Single replacements in a minibinder against a FlgO domain protein

The target is a FlgO domain-containing protein from Spirochaeta lutea. Its site is an exposed strand and the loop that follows it, flanked by helices.

Target sequence: MLLLVSLSAGGQSMMVGVFGRADGWRIPEEITPGENPAGLSTELMRNIESGLMASGFDQGYITFNTPAVLHQNPLESQDQQPLYQLARQNGVSILLVAEVRIEYLPTVRSVRAQGQLSMIEIATGRVLEQELLTDITPGNALADVEEISGRMILSLW

Starting binder, 66 residues: MIRIWEYKGFVITLIKKEDYSLILARYVDDFGEDHTPRVYVNPKMSDEGIRDVIDRVINIENGLRQ

Structure prediction before any mutation:
């Protein structure tokens, strides 16, 4: 009876993930060694992930990031069914994922992400909600992503 | 409170705070890279519940590593 599963709603789990890629840009050879865009991109993606995890936990989910294998195999790659099957078998109902293009901004020696945030129902693979991510930087990512993803989660109620 | 132990090939760190508990499940993959899945759970979760969450994270990570 599916009702018994629903009655454990306080124990529902959410999985979050961030996938970033270069938006056709190249790293200028003139970049100061200590200001590596790859490191800045890693920080940006980590802060996006933290915002996603915070919003899931704030709404009562057991919240964890995606499996390490998925971070190396983006969602556009083939064969999402093994992930969805394992997630279902282990109590995960929602995947909240940011897919972003990362631009290097040499003038300010920083990076910026643009893209979208999708809320996916694990049982079906359907996208339940999507929001745009615009001008996400290492400094604003955690707060902005938590706010945006928090609204998305609340819209399911 | 912080507790660290090895379990099923992972190094588990449990950090209990007033408002949440955080579980870190660190492992090294077949290519030698470190990974640290993270889980936030209710701070009042029982020890049995925490073990169940750890097993779920490990099941997913191991299932997809194949």
């Amino acid at each position: 009876m599916l009702l018994l599963v629903s009655l454990s709603a306080g124990g529902q789990s959410m999985m979050v993930g961030v996938f970033g890629r270069a938006d056709g840009w190249r790293i200028p050879e003139e970049i100061t060694p200590g200001e590596n865009p790859a490191g800045l991109s890693t920080e940006l993606m980590r802060n996006i992930e933290s915002g996603l995890m915070a919003s899931g936990f704030d709404q009562g989910y057991i919240t964890f990031n995606t499996p390490a294998v998925l971070h190396q195999n983006p969602l556009e790659s083939q064969d999402q069914q093994p992930l969805y099957q394992l997630a279902r078998q282990n109590g995960v109902s929602i995947l909240l994922v940011a897919e972003v293009r990362i631009e290097y901004l040499p003038t300010v020696r920083s990076v910026r992400a643009q893209g979208q945030l999708s809320m996916i129902e694990i049982a079906t693979g359907r996208v339940l909600e999507q929001e745009l991510l615009t001008d996400i930087t290492p400094g604003n990512a955690l707060a902005d992503v938590e706010e945006i993803s928090g609204r998305m989660i609340l819209s399911l109620w | 409170m912080i507790r660290i132990w090895e379990y099923k090939g992972f190094v588990i760190t449990l950090i209990k705070k007033e408002d949440y508990s955080l579980i870190l499940a660190r492992y090294v993959d077949d290519f030698g890279e470190d990974h640290t899945p993270r889980v936030y759970v209710n701070p009042k979760m029982s020890d049995e519940g925490i073990r169940d969450v750890i097993d779920r994270v490990i099941n997913i990570e191991n299932g997809l590593r194949q």

The binder's fourth strand pairs with the target's strand through backbone hydrogen bonds to Thr63 and Asn65, while the binder's helix lies across target Ile62, Phe64, Pro67 and Asn90. All structures and binding effects here are computed, not measured.

Round 1. D29T changes a binder loop aspartate that only grazes target Gln72. With this replacement, predicted binding is comparable to that of the starting design. Thr29 makes no lasting contact, and the aspartate probably had little to contribute. The starting design remains the best design so far.

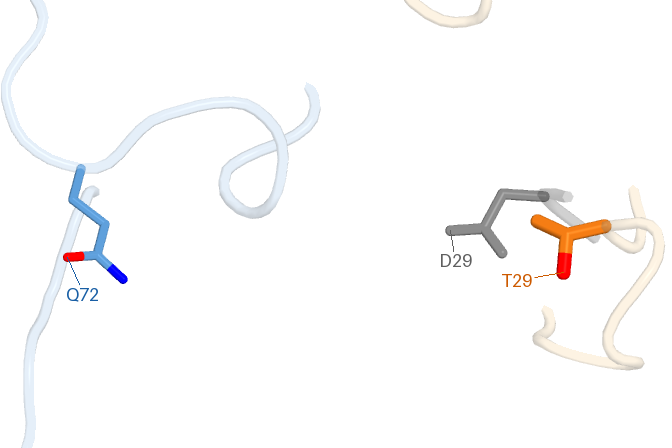
D29T near target Gln72, with the old side chain in gray, the new one in orange and the target's residues in blue. Throughout, dashed lines are the polar contacts of just the one model drawn; some don't hold up in repeat predictions, and the text doesn't count them.

Round 2. N59Q lengthens a binder helix residue that hydrogen bonds to target Asn90. The predicted effect is strongly unfavorable, and Asn59 stays. Gln59 finds no stable partner, and the binder adopts a different pose. The amide group is the same, so the hydrogen bond may depend on asparagine's exact reach.

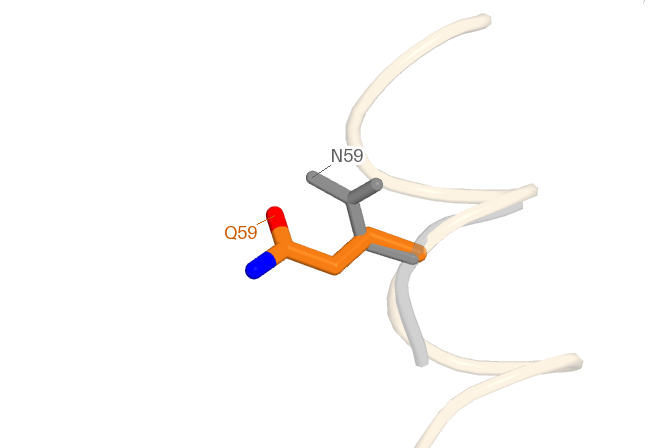
N59Q, with the old binder laid onto the new pose and no target residue close enough to draw.

Round 3. R56E reverses the charge of a binder helix residue that rests against target Asn90. The modelled result is a large loss, so Arg56 is retained. Glu56 still lies against Asn90, and the contacts therefore do not explain the drop. Arginine's length, positive charge or ability to donate hydrogen bonds may matter.

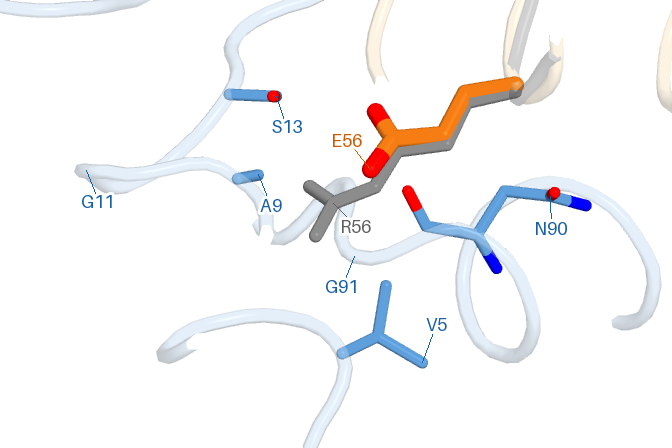
R56E among target Ser13, Asn90 and Gly91.

Round 4. L64V shortens the binder leucine that nestles among target Pro67, Val69, Pro82, Leu83 and Leu86. The predicted association deteriorates, and the replacement is dropped. Val64 touches target Ala68 and Gln72 instead. Valine is also nonpolar, but seems too short to reach into the hydrophobic patch.

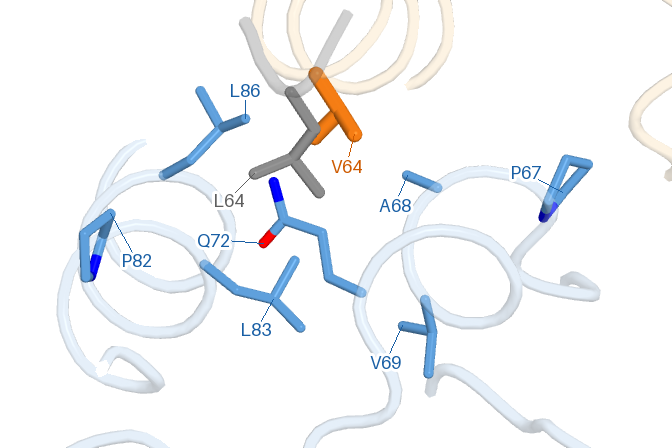
L64V with target Pro67, Ala68, Val69, Gln72, Leu83 and Leu86.

Round 5. V39Q alters a valine on the binder's pairing strand that sits against target Phe64. In silico, affinity falls far below that of the best design so far, which is unchanged. Gln39 still meets Phe64. A longer, polar side chain is probably hard to accommodate beside the ring, where the two strands come together.

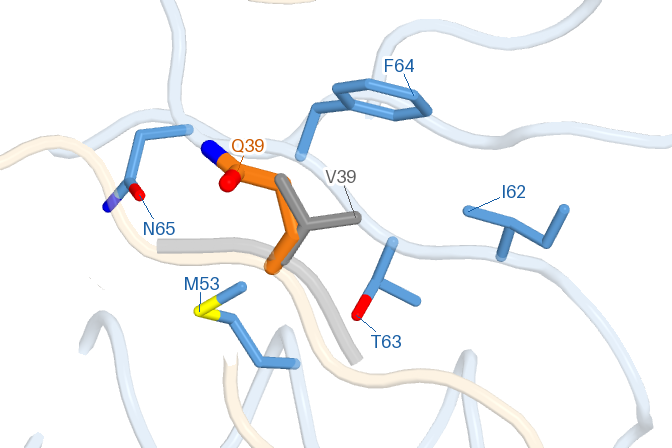
V39Q beside target Ile62, Thr63, Phe64 and Asn65.

Round 6. N59L puts a nonpolar residue of similar size in place of the binder asparagine bonded to target Asn90. This binder is expected to bind much less avidly and is set aside. No reliable pose emerges. Leucine's side chain cannot hydrogen bond, which suggests that size alone is not enough here.

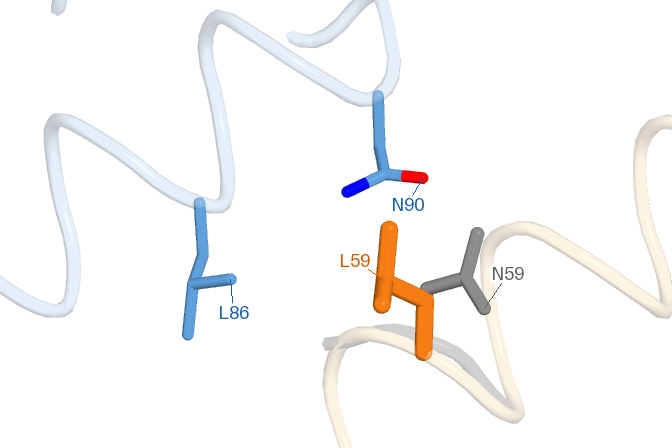
N59L near target Leu86 and Asn90, with the variant laid onto the earlier design's pose.

Round 7. N42V changes a binder loop asparagine that only brushes target Phe57. If it is made, binding is predicted to be far poorer, so Asn42 stays. The variant cannot be placed with confidence, and so slight an original contact does not account for that. Asparagine may support a loop shape that branched valine disfavors.

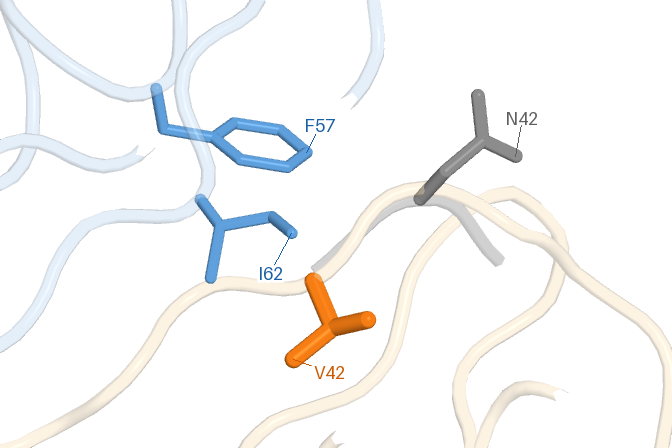
N42V near target Phe57 and Ile62, with the variant laid onto the earlier design's pose.

Round 8. D29Y places an aromatic ring at the binder position that skims target Gln72. The computed effect on binding is unfavorable, and Asp29 is kept. Tyr29 has no persistent contact, although binder Thr36 gains a backbone hydrogen bond to target Asn65 and binder Arg38 a hydrogen bond to target Ser50. These gains do not explain the decline. Since threonine is tolerated, the ring's bulk may be responsible.

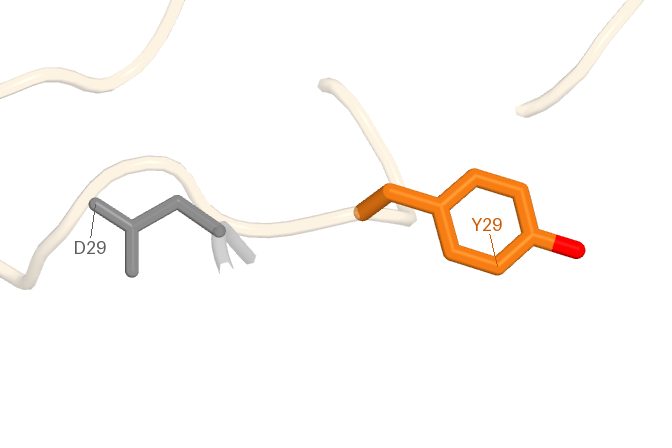
D29Y, with the old binder laid onto the new pose and no target residue close enough to draw.

Round 9. L64K introduces a charge where the binder's leucine meets the target patch around Val69, Leu83 and Leu86. The prediction is strongly unfavorable, and Leu64 stays. Lys64 keeps only target Pro67, and binder Ile60 loses its contact with target Phe64. Together with valine, this suggests that the position needs both reach and a nonpolar tip.

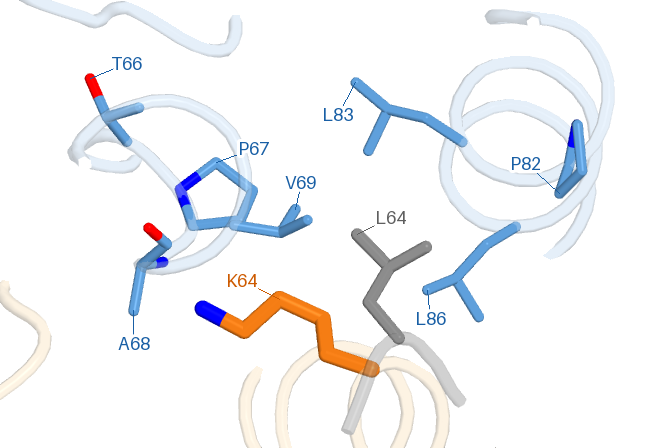
L64K with target Pro67, Val69, Pro82, Leu83 and Leu86.

Round 10. I60Y enlarges a binder helix isoleucine that lies against target Phe64, Pro67 and Asn90. The modelled association deteriorates sharply, and the replacement is discarded. There is no dependable pose to inspect. A rigid ring with a hydroxyl probably fits poorly into the space that isoleucine fills.

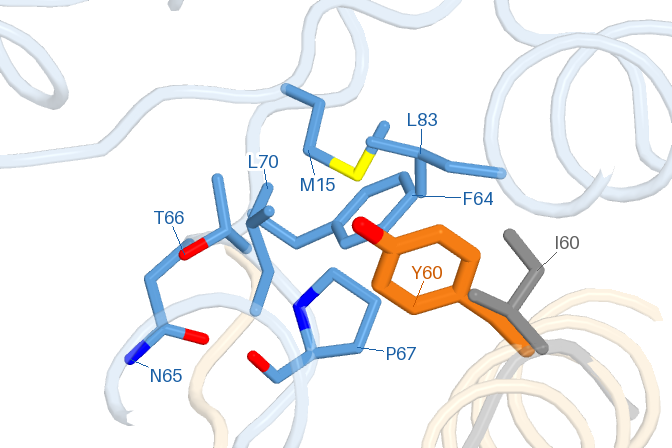
I60Y near target Met15, Phe64 and Pro67, with the variant laid onto the earlier design's pose.

Round 11. I60T makes the same binder residue, in contact with target Phe64, Pro67 and Asn90, smaller and more polar. Computed affinity drops far below that of the best design so far, so Ile60 remains. The pose is again uncertain. Threonine keeps isoleucine's branching but offers less nonpolar surface, and the two variants point to a need for a closely fitting hydrocarbon.

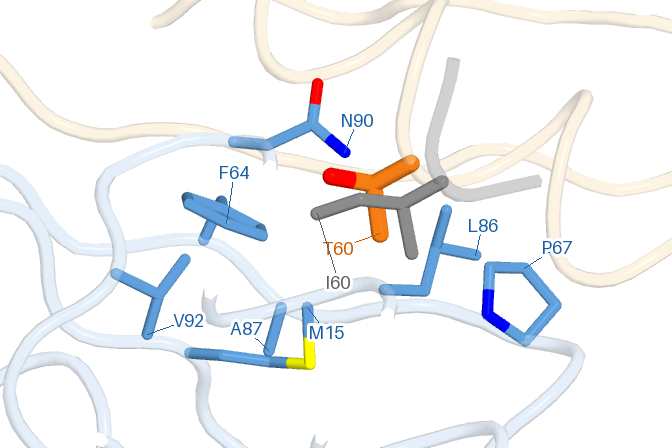
I60T among target Met15, Phe64, Pro67, Leu86 and Asn90.

Round 12. Y20Q removes a binder loop ring that leans on target Phe57. The variant is predicted to bind less avidly and is not kept. Gln20 only skirts target Phe57 and Asp58, while binder Leu22 comes into contact with Phe57. That new contact apparently cannot make up for the lost aromatic packing.

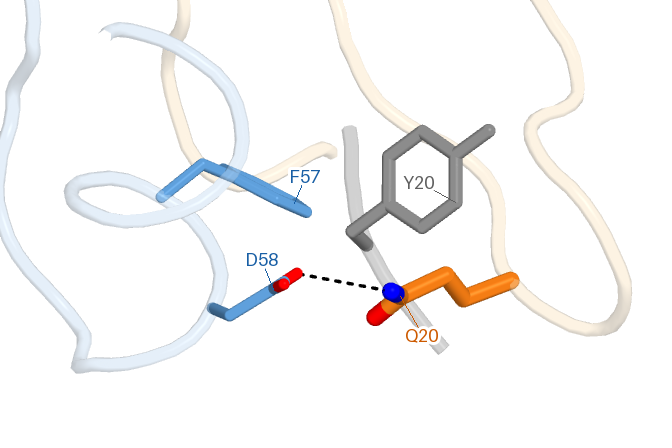
Y20Q with target Phe57 and Asp58, the old binder laid onto the new pose.

Round 13. H35F exchanges a binder loop histidine that touches target Ala68 for a nonpolar ring. With this replacement, binding is predicted to be better, and the variant becomes the best design so far. Phe35 lies against target Met45, Arg46, Glu49, Pro67 and His71. Next to it, binder Asp34 now touches target Thr42 and forms a salt bridge and a backbone hydrogen bond with target Arg46. Phenylalanine probably suits the methionine and the hydrocarbon stems of the charged residues, seating the loop against this target helix.

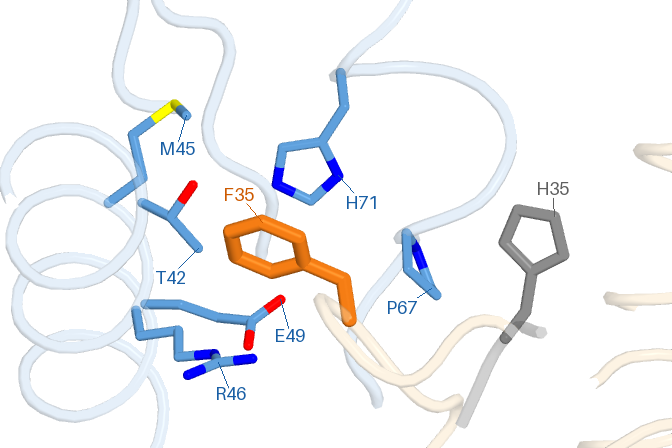
H35F with target Thr42, Met45, Arg46, Glu49, Pro67 and His71, the old binder laid onto the new pose.

Round 14. V39E, made on the H35F design, puts an acid at the binder strand position touching target Phe64. The predicted effect is highly unfavorable, and the replacement is dropped. No trustworthy pose is found. Glutamate resembles glutamine in length and polarity, and shielding its charge from water beside the ring would probably add a further cost.

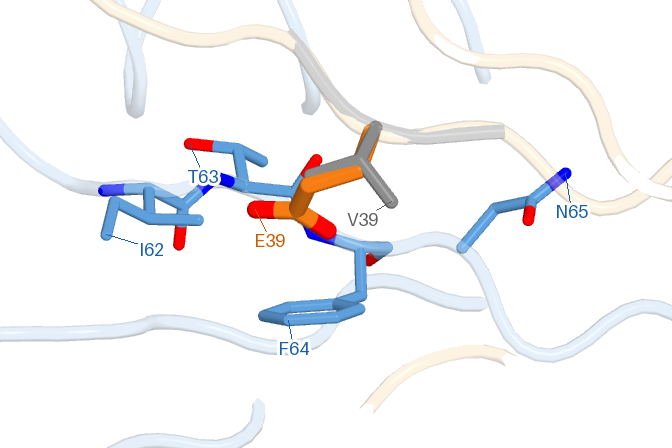
V39E near target Ile62, Thr63, Phe64 and Asn65, with the variant laid onto the earlier design's pose.

Round 15. N59H offers a polar ring in place of the binder amide that bonds to target Asn90. The computed result is a large loss, and Asn59 is retained. His59 holds no steady contact, and the pose shifts. Binder Asp34 loses its contact with target Thr42 and its backbone bond to Arg46, and binder Phe35 leaves target Met45. All the variants tried here suggest a need for asparagine's particular combination of size and hydrogen bonding.

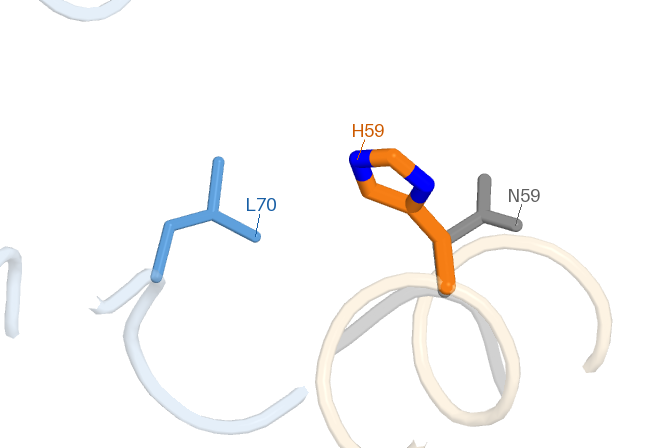
N59H with target Leu70, the old binder laid onto the new pose.

Round 16. R38K changes the binder strand arginine that forms a salt bridge with target Glu49, rests on Met53 and bonds through its backbone to Asn65. The predicted association holds about level, and the H35F design stays in place with Arg38. Lys38 preserves these interactions and also packs against Asn65. Either long, positive side chain seems able to cross the methionine and reach the acid.

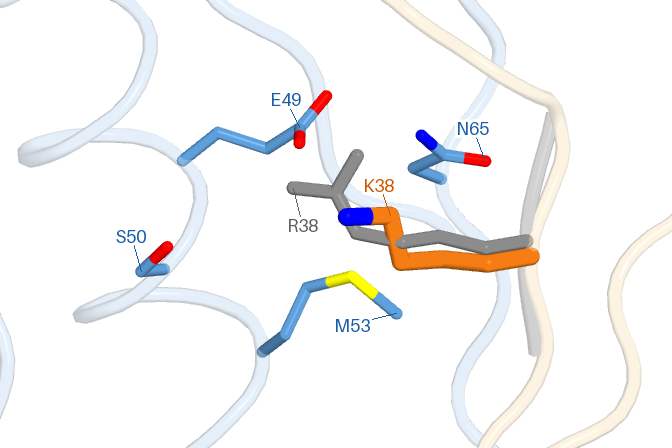
R38K with target Glu49, Ser50, Met53 and Asn65.

Round 17. V57N puts an amide in place of a binder helix valine that contacts target Phe64. In silico, affinity declines steeply relative to the best design so far, so Val57 stays. Asn57 still touches Phe64, but binder Asp34 loses its contact with target Thr42 and its backbone bond to Arg46, and binder Phe35 leaves target His71. A polar group in this hydrophobic cluster may unsettle how the whole binder sits.

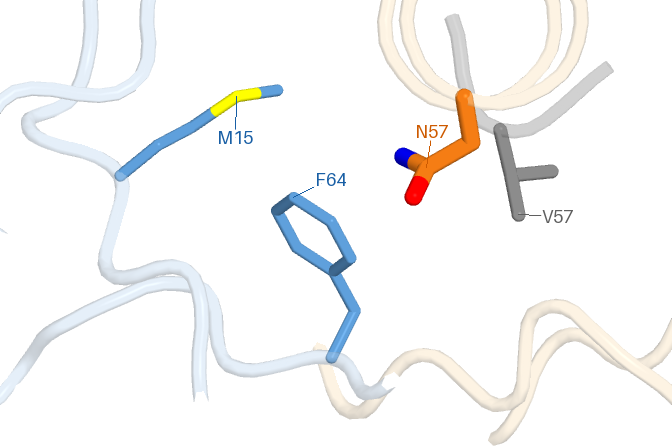
V57N beside target Met15 and Phe64.

Round 18. V39A trims the binder strand valine that lies against target Phe64. The binder is expected to bind more avidly, and this becomes the best design so far. Ala39 still touches Phe64. Binder Phe35 gains target Thr42 and binder Leu64 gains target Thr66, while Phe35 leaves Glu49 and binder Asp34 loses its backbone bond to Arg46. With gains and losses mixed, the cause is uncertain. A methyl group may let the chains settle together more easily, which fits the poor results for longer glutamine and glutamate.

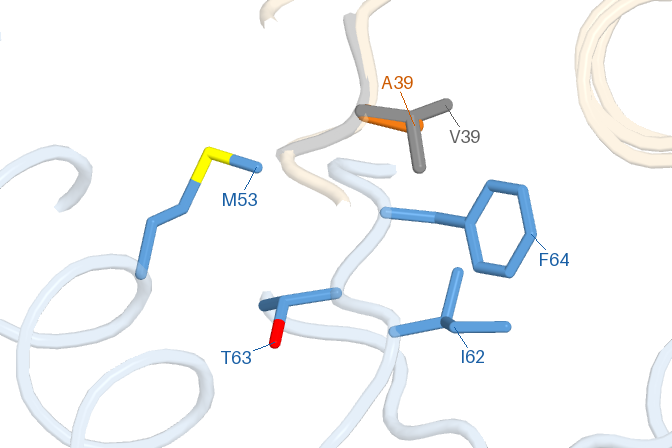
V39A with target Met53, Ile62, Thr63 and Phe64.

The best design overall is H35F+V39A. It is predicted to bind better than the starting design, and its interface is modelled with confidence.

Final binder: MIRIWEYKGFVITLIKKEDYSLILARYVDDFGEDFTPRAYVNPKMSDEGIRDVIDRVINIENGLRQ

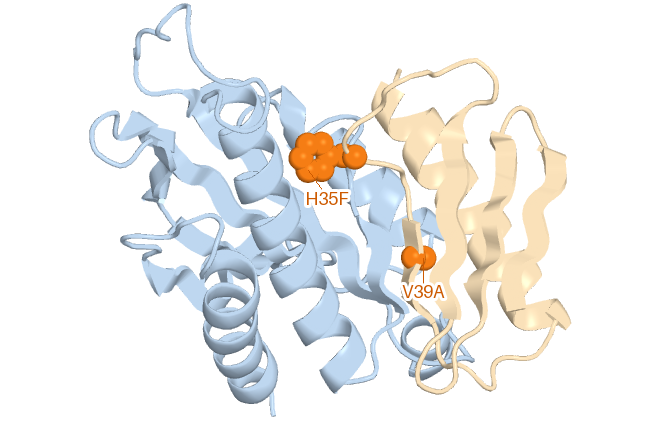
The final complex, with the target in pale blue, the binder in pale orange and the side chains changed by H35F+V39A as orange spheres.

The predictions favor a binder that pairs a strand with target Thr63 and Asn65 and surrounds target Phe64 with well-fitted nonpolar side chains: small alanine at binder position 39, valine at 57 and isoleucine at 60. Leucine at binder position 64 covers the target's Val69 and Leu86. On the target helix that runs from Thr42 to Phe57, they favor phenylalanine at binder position 35 against Met45 and Arg46, arginine or lysine at 38 opposite Glu49, and tyrosine at 20 against Phe57. Binder Tyr40 also covers target Met53 and Phe57, though it is untested. Around target Asn90, the preferred binder residues are Asn59 and Arg56, both of which hydrogen bond to it in the final model.

The predictions argue against polar or charged side chains at binder positions 39, 57 and 60, a large ring at 60, a shorter or charged residue at 64, an acid at 56 and any of the tested substitutes for Asn59. Light contact is no guarantee that a position is free to change, since valine at 42 and tyrosine at 29 both lower predicted binding.